Interviewer: How does a nanobody grip a largely helical site where charged side chains lie among small apolar patches? That is the problem posed by cobalamin biosynthesis protein CbiG from an unclassified Mesorhizobium.

The target sequence is: MELGEAMIIAGIGCRRAAGVEEILAAVRATLDHYQVAPERLAALATGSIKTGEPGIIEAAKQLNVPLKLVSSVELTKADNHALSVSERSLELTGVGSLSEAAALGAGGAGARLLGVRLAVGSVTCALAQTDGEISR

The starting nanobody is: QVQLQESGGGLVQAGGSLRLSCAVSGIAASSALMYWYRQAPGKQRELVAIILRSGKTLYADSAKGRFTISRDNTKNTVYLQMDNLKPEDTAVYYCNAERGLASYWGQGTQVTVSS

Here is the predicted structure of the unmutated complex.
Amino acid sequence: MELGEAMIIAGIGCRRAAGVEEILAAVRATLDHYQVAPERLAALATGSIKTGEPGIIEAAKQLNVPLKLVSSVELTKADNHALSVSERSLELTGVGSLSEAAALGAGGAGARLLGVRLAVGSVTCALAQTDGEISR
Amino acid sequence: QVQLQESGGGLVQAGGSLRLSCAVSGIAASSALMYWYRQAPGKQRELVAIILRSGKTLYADSAKGRFTISRDNTKNTVYLQMDNLKPEDTAVYYCNAERGLASYWGQGTQVTVSS
Repeated sequence: MELGEAMIIAGIGCRRAAGVEEILAAVRATLDHYQVAPERLAALATGSIKTGEPGIIEAAKQLNVPLKLVSSVELTKADNHALSVSERSLELTGVGSLSEAAALGAGGAGARLLGVRLAVGSVTCALAQTDGEISR
Repeated sequence: QVQLQESGGGLVQAGGSLRLSCAVSGIAASSALMYWYRQAPGKQRELVAIILRSGKTLYADSAKGRFTISRDNTKNTVYLQMDNLKPEDTAVYYCNAERGLASYWGQGTQVTVSS
């Protein structure tokens, strides 16, 4: 069996100071919603505006995956392919859905969303699939 | 071994209430993220509610204002109180525990809401 199959990236949107447990709960619920096995998760992603948010950093450590910070330029490009729009996200990040844009941005060219983001508490999570290495 | 056993389902008329229970053995329910999901026939399983290890509760939009998740640590049991039930709440309801990388599921309990 070939081990280089599609990788899954979880894009995270959250308000400032979202707790690690809330983020973990959102990621796990979103994986279950799209019937993705947890071992297929290759990375968490969020916008670079979330640099230093301890809950997201700790969630990535606990899931044993890297955290990818997506630049505002890459978020804007990715947002053209997002499935949902939030006015609060537009005000804070310049994109309609931070979680969808971050997942797509981290997945690079050819990444596609498995579906619309899910909201779990104050956290949104979206999944993108890529057929290759994570961008970077 | 970790086991989750749901109970409390049944047939109820619209507008009624039910309380589901998830009896947990093998781990402390307070050591896990505890979820209620539901799945209607032919539909995708969907999140209903979560109680975090801290006791904080989170709800899907379909459940807000009508459903309440809670945990009784002395009985090692998680509950879902469902009020103002609607026919669209008809589903099998599942309890799920996530601890570290491990995931545990109950067998489900049927809730049927008639008009």

Designer: Everything said here about structures and binding comes from computed predictions, not measurements. Numbering runs sequentially along each chain, without an antibody scheme. Each round is compared with the template, the best design so far.

Interviewer: What does p.Leu33His + p.Tyr35Phe do in CDR1?

Designer: It scores below the template. Binder Leu33 rests against target Glu21, Leu24 and Ala25, while Tyr35 grazes the same helix. The variant has no reliable docking arrangement, and neither substitution can be blamed alone.

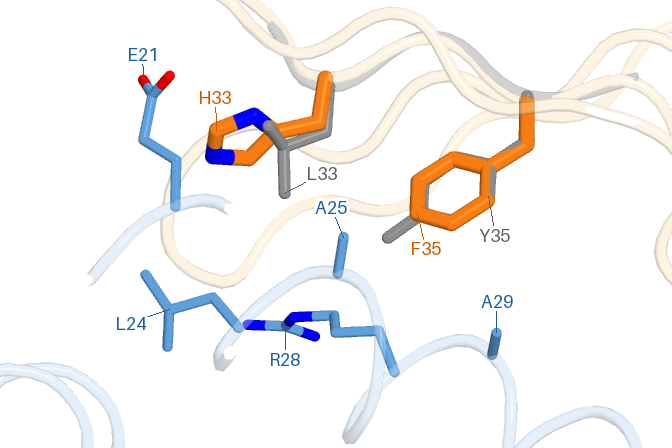
p.Leu33His + p.Tyr35Phe overlaid on the earlier pose, with old side chains gray, new ones orange, and target Glu21, Leu24, Ala25, Arg28 and Ala29 blue. Each close-up shows one of several predicted models, with close polar atoms joined by dashes; the text goes by what most predictions agree on, which may be fewer bonds.

Interviewer: And p.Arg53Thr in CDR2?

Designer: Predicted affinity rises sharply, and this becomes the template. Threonine gives up arginine's salt bridge to target Glu21 but keeps the packing and backbone hydrogen bond, adding a bond from its hydroxyl. Elsewhere, binder Tyr35 settles against target Ala25, and binder Ser103 hydrogen-bonds to target Arg28. A short polar side chain may let the surfaces fit more closely.

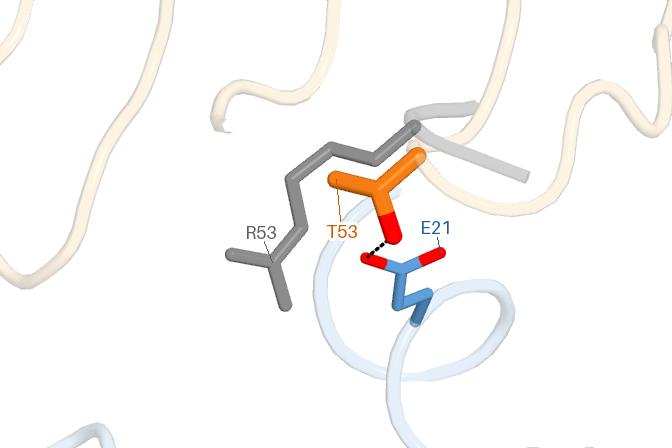
p.Arg53Thr beside target Glu21.

Interviewer: What about p.Lys56Thr in the same loop?

Designer: It is a poorer predicted binder. Lysine's salt bridge to target Glu22 disappears, as do the recently gained Tyr35 and Ser103 contacts. Threonine finds no lasting partner, probably lacking both reach and charge.

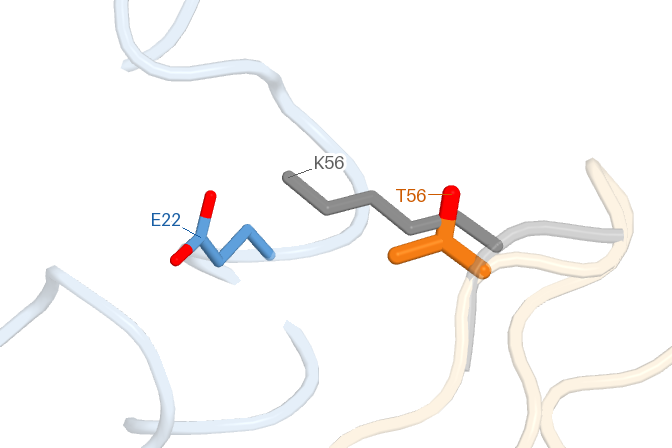
p.Lys56Thr beside target Glu22.

Interviewer: How does p.Asn96Glu fare in CDR3?

Designer: It scores far below the template. Asparagine has no stable target contact, and with glutamate the complex cannot be placed confidently. Repulsion from nearby target Asp32 is one possibility.

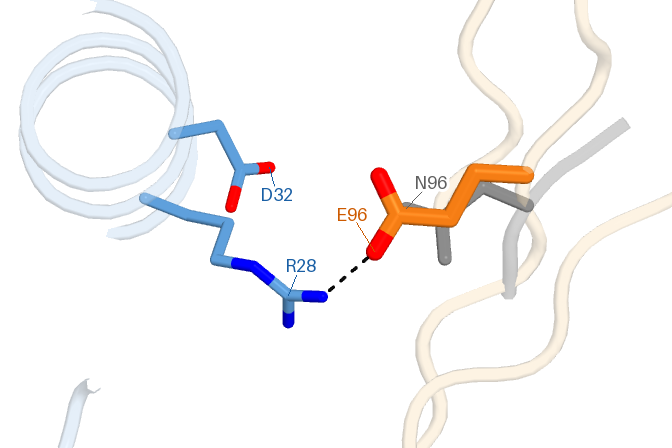
p.Asn96Glu with target Arg28 and Asp32.

Interviewer: And p.Asn96Ser?

Designer: Predicted affinity is essentially unchanged, so the template keeps asparagine. Serine hydrogen-bonds to target Arg28, and binder Tyr35 also meets that arginine. However, binder Ser103 releases it, and binder Leu33 leaves target Ala25. Gains and losses may cancel.

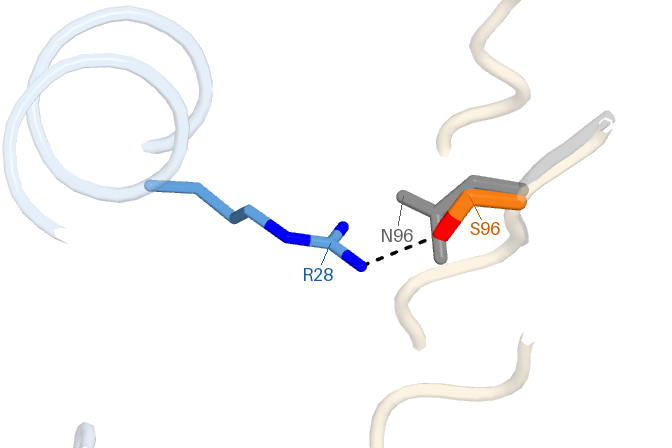
p.Asn96Ser beside target Arg28.

Interviewer: Back in CDR1, what does p.Leu33Pro do?

Designer: It is predicted to impair binding. Proline retains target Glu21 but loses Leu24 and Ala25. Binder Gln44 and Gly100 gain hydrogen bonds to target His33 and Arg28, respectively, while Ser103 loses its own. Proline's constrained backbone may suit this position poorly.

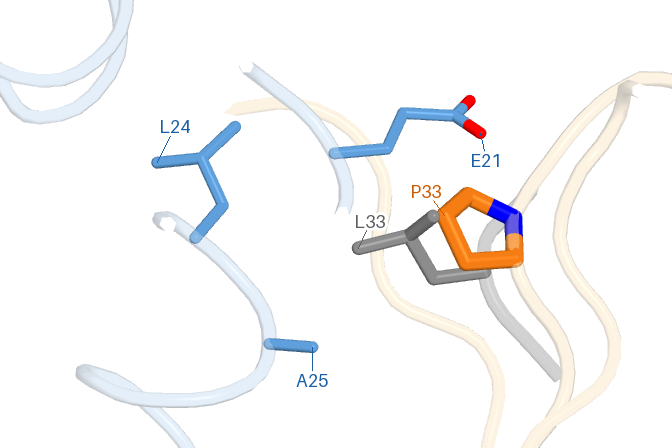
p.Leu33Pro with target Glu21, Leu24 and Ala25.

Interviewer: What happens with p.Leu52Phe + p.Ser54Leu in CDR2?

Designer: Predicted affinity falls steeply. In the template, Leu52 lies against target Glu21 and Ser54 only brushes it. The variant's placement is uncertain. Added bulk could crowd the helix, but the two effects cannot be separated.

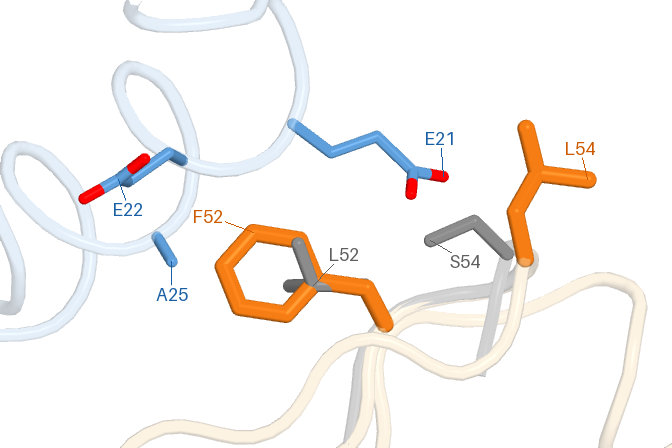
p.Leu52Phe + p.Ser54Leu overlaid on the earlier pose, with target Glu21, Glu22 and Ala25.

Interviewer: And p.Glu98Met in CDR3?

Designer: That scores below the template. Glutamate both lies along target Arg28 and forms a salt bridge with it. Methionine preserves only the packing, suggesting that the charge pairing matters.

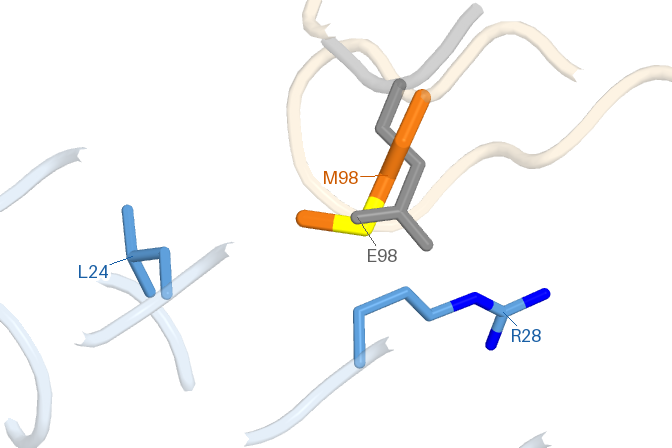
p.Glu98Met with target Leu24 and Arg28.

Interviewer: How about p.Leu33Tyr?

Designer: It is a much poorer predicted binder. Leucine's fit against target Glu21, Leu24 and Ala25 gives way to an unreliable model of the complex. An aromatic ring may be too large here, which would also fit the earlier histidine-containing variant.

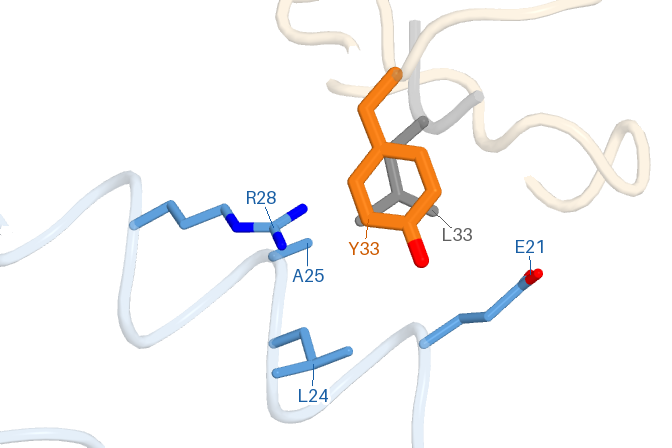
p.Leu33Tyr with target Glu21, Leu24, Ala25 and Arg28.

Interviewer: What comes of p.Tyr35Met + p.Leu58His, spanning CDR1 and CDR2?

Designer: The pair scores far below the template. Beforehand, binder Tyr35 contacts target Ala25, and binder Leu58 skims target Glu22, Val120 and Gly121. Afterwards, no convincing arrangement emerges, so contacts cannot show which substitution is responsible.

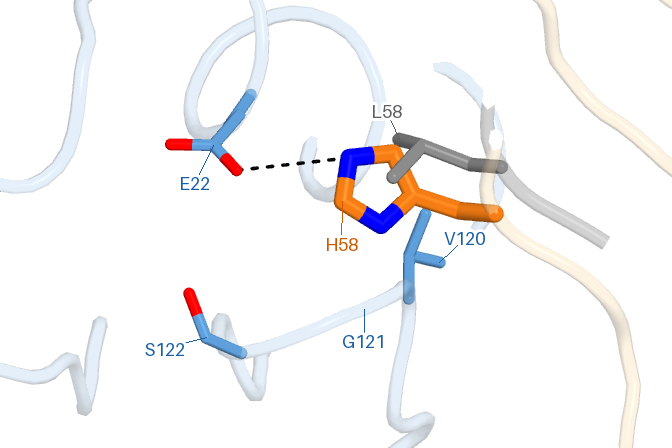
p.Leu58His with target Glu22, Val120, Gly121 and Ser122.

Interviewer: And p.Glu98Leu?

Designer: It is predicted to impair binding severely. Like methionine, leucine touches target Arg28 without pairing with its charge. The binder also loses the Arg45 salt bridge to target Asp32, the Gln44 bond to His33's backbone and Leu101's packing against Leu63. New contacts from binder Tyr35, Tyr37 and Leu47 do not compensate. This wider rearrangement may explain why leucine costs more than methionine.

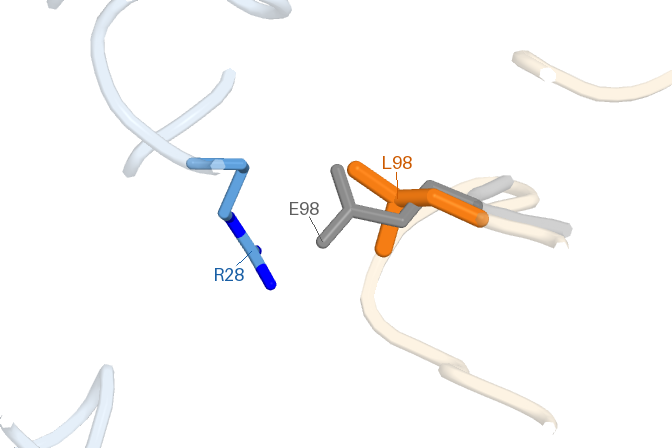
p.Glu98Leu beside target Arg28.

Interviewer: What does p.Thr53Ile do?

Designer: Predicted affinity falls. Isoleucine keeps the backbone hydrogen bond to target Glu21 but loses threonine's side-chain bond and packing, while several other contacts shift. Both residues branch near the backbone, so the small size and hydroxyl of threonine probably matter more than branching.

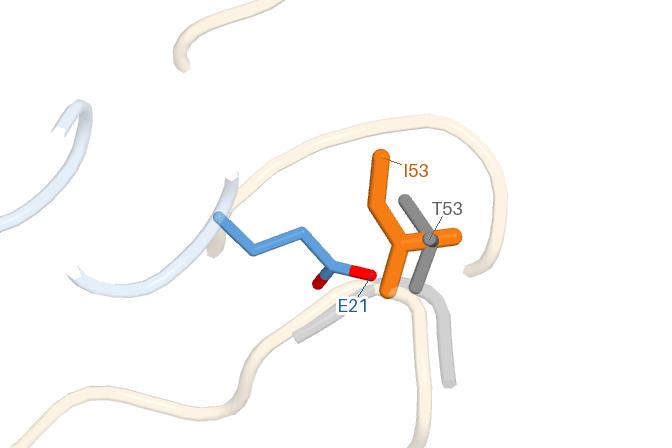
p.Thr53Ile beside target Glu21.

Interviewer: And its neighbour, p.Ser54Lys?

Designer: This is a better predicted binder and becomes the template. The contacts do not explain why: lysine, like serine, hardly meets target Glu21, and binder Ser103 loses its bond to target Arg28. Longer-range attraction to the acidic patch is plausible.

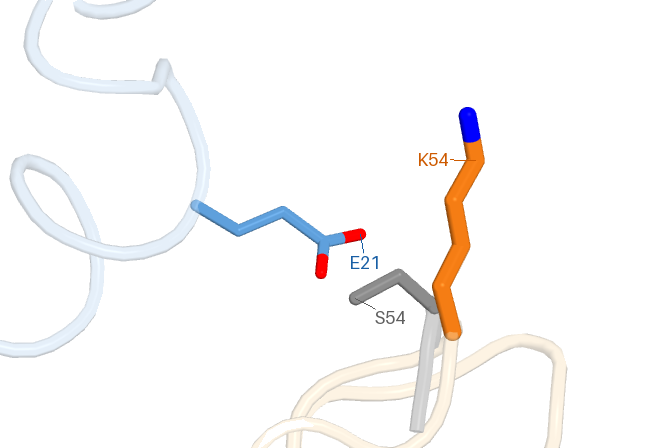
p.Ser54Lys beside target Glu21.

Interviewer: How does p.Leu52Asn fare?

Designer: It scores far below the template. Leucine sits against target Glu21, whereas the asparagine variant has no dependable placement. Glutamate has a hydrocarbon stem as well as a charged tip, and an apolar neighbour may cover that stem better.

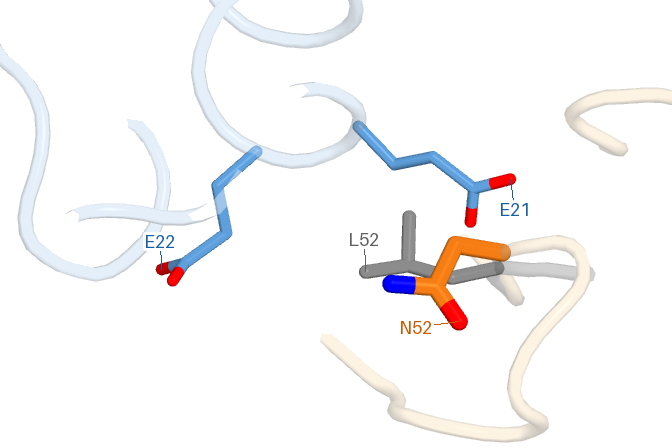
p.Leu52Asn with target Glu21 and Glu22.

Interviewer: What about p.Leu33Ile + p.Tyr35Phe?

Designer: Together they are predicted to improve binding, and both enter the template. Isoleucine keeps target Glu21 while releasing Leu24 and Ala25. Phenylalanine presses against target Ala25 and Arg28, which tyrosine only grazes in the preceding template. Binder Gln44 loses its bond to the target backbone. The pair may share the helix surface better, though neither earns credit alone. Since Phe35 also appears in the lower-scoring His33 variant, its context seems important.

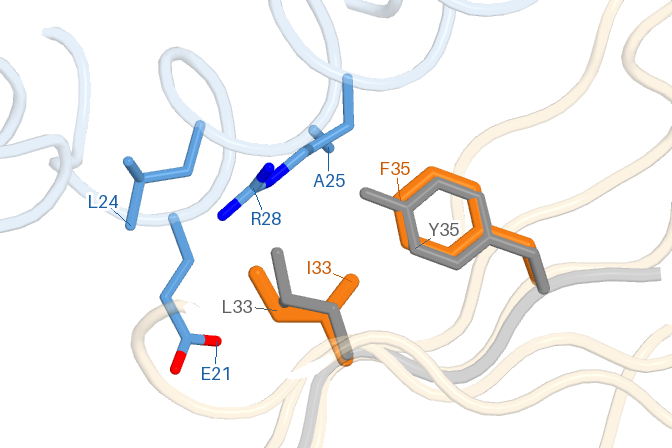
p.Leu33Ile + p.Tyr35Phe with target Glu21, Leu24, Ala25 and Arg28.

Interviewer: And p.Ile50Gly in CDR2?

Designer: Predicted affinity falls greatly. Isoleucine covers target Ala25, while glycine makes no persistent contact, although binder Gln44 regains its bond to the backbone of target His33. Removing the side chain probably leaves a cavity and may loosen the binder's backbone.

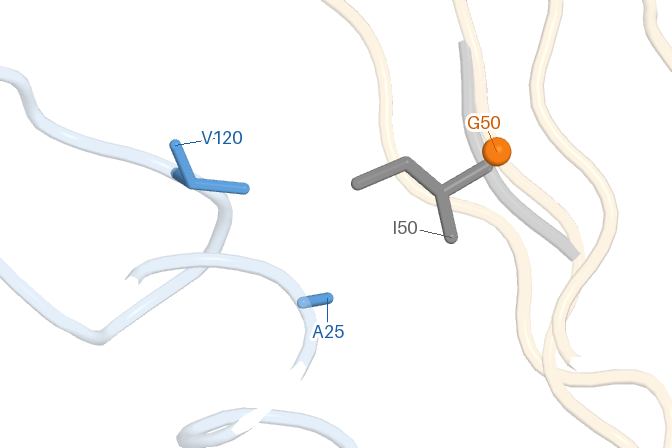
p.Ile50Gly with target Ala25 and Val120.

Interviewer: Which design comes out best overall?

Designer: The one carrying p.Leu33Ile + p.Tyr35Phe + p.Arg53Thr + p.Ser54Lys. It scores far above the starting nanobody, with a confidently predicted interface.

Its sequence is: QVQLQESGGGLVQAGGSLRLSCAVSGIAASSAIMFWYRQAPGKQRELVAIILTKGKTLYADSAKGRFTISRDNTKNTVYLQMDNLKPEDTAVYYCNAERGLASYWGQGTQVTVSS

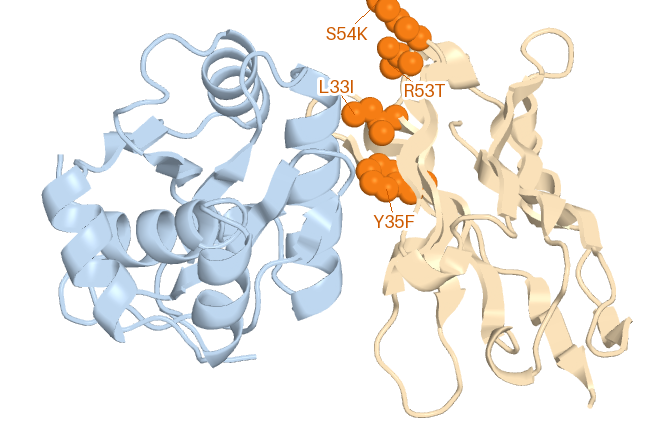
The whole final complex, with the target pale blue, the binder pale orange and side chains that differ from the start as orange spheres.

Interviewer: So what does this target want from a binder?

Designer: The predictions favor snug apolar packing bordered by matched charges. Around target Glu21, they favor aliphatic side chains at binder positions 33 and 52, a small hydrogen-bonding threonine at 53, and lysine nearby at 54. Target Ala25 is best covered by binder Ile50 and Phe35, the latter paired with Ile33. Binder Lys56 supplies positive charge for target Glu22, and binder Glu98 negative charge for target Arg28.

Framework Tyr37, Arg45 and Trp105 surround target Asp32, while binder Gly100 and Leu101 meet target Arg28 and Leu63, respectively, though no round tests those positions.

The predictions argue against aromatic residues or proline at 33, glycine at 50, asparagine at 52, glutamate at 96, and removing the charge at 56 or 98. They also warn against judging by contact type alone: at 53, a short hydrogen-bonding residue scores far above one that forms a salt bridge.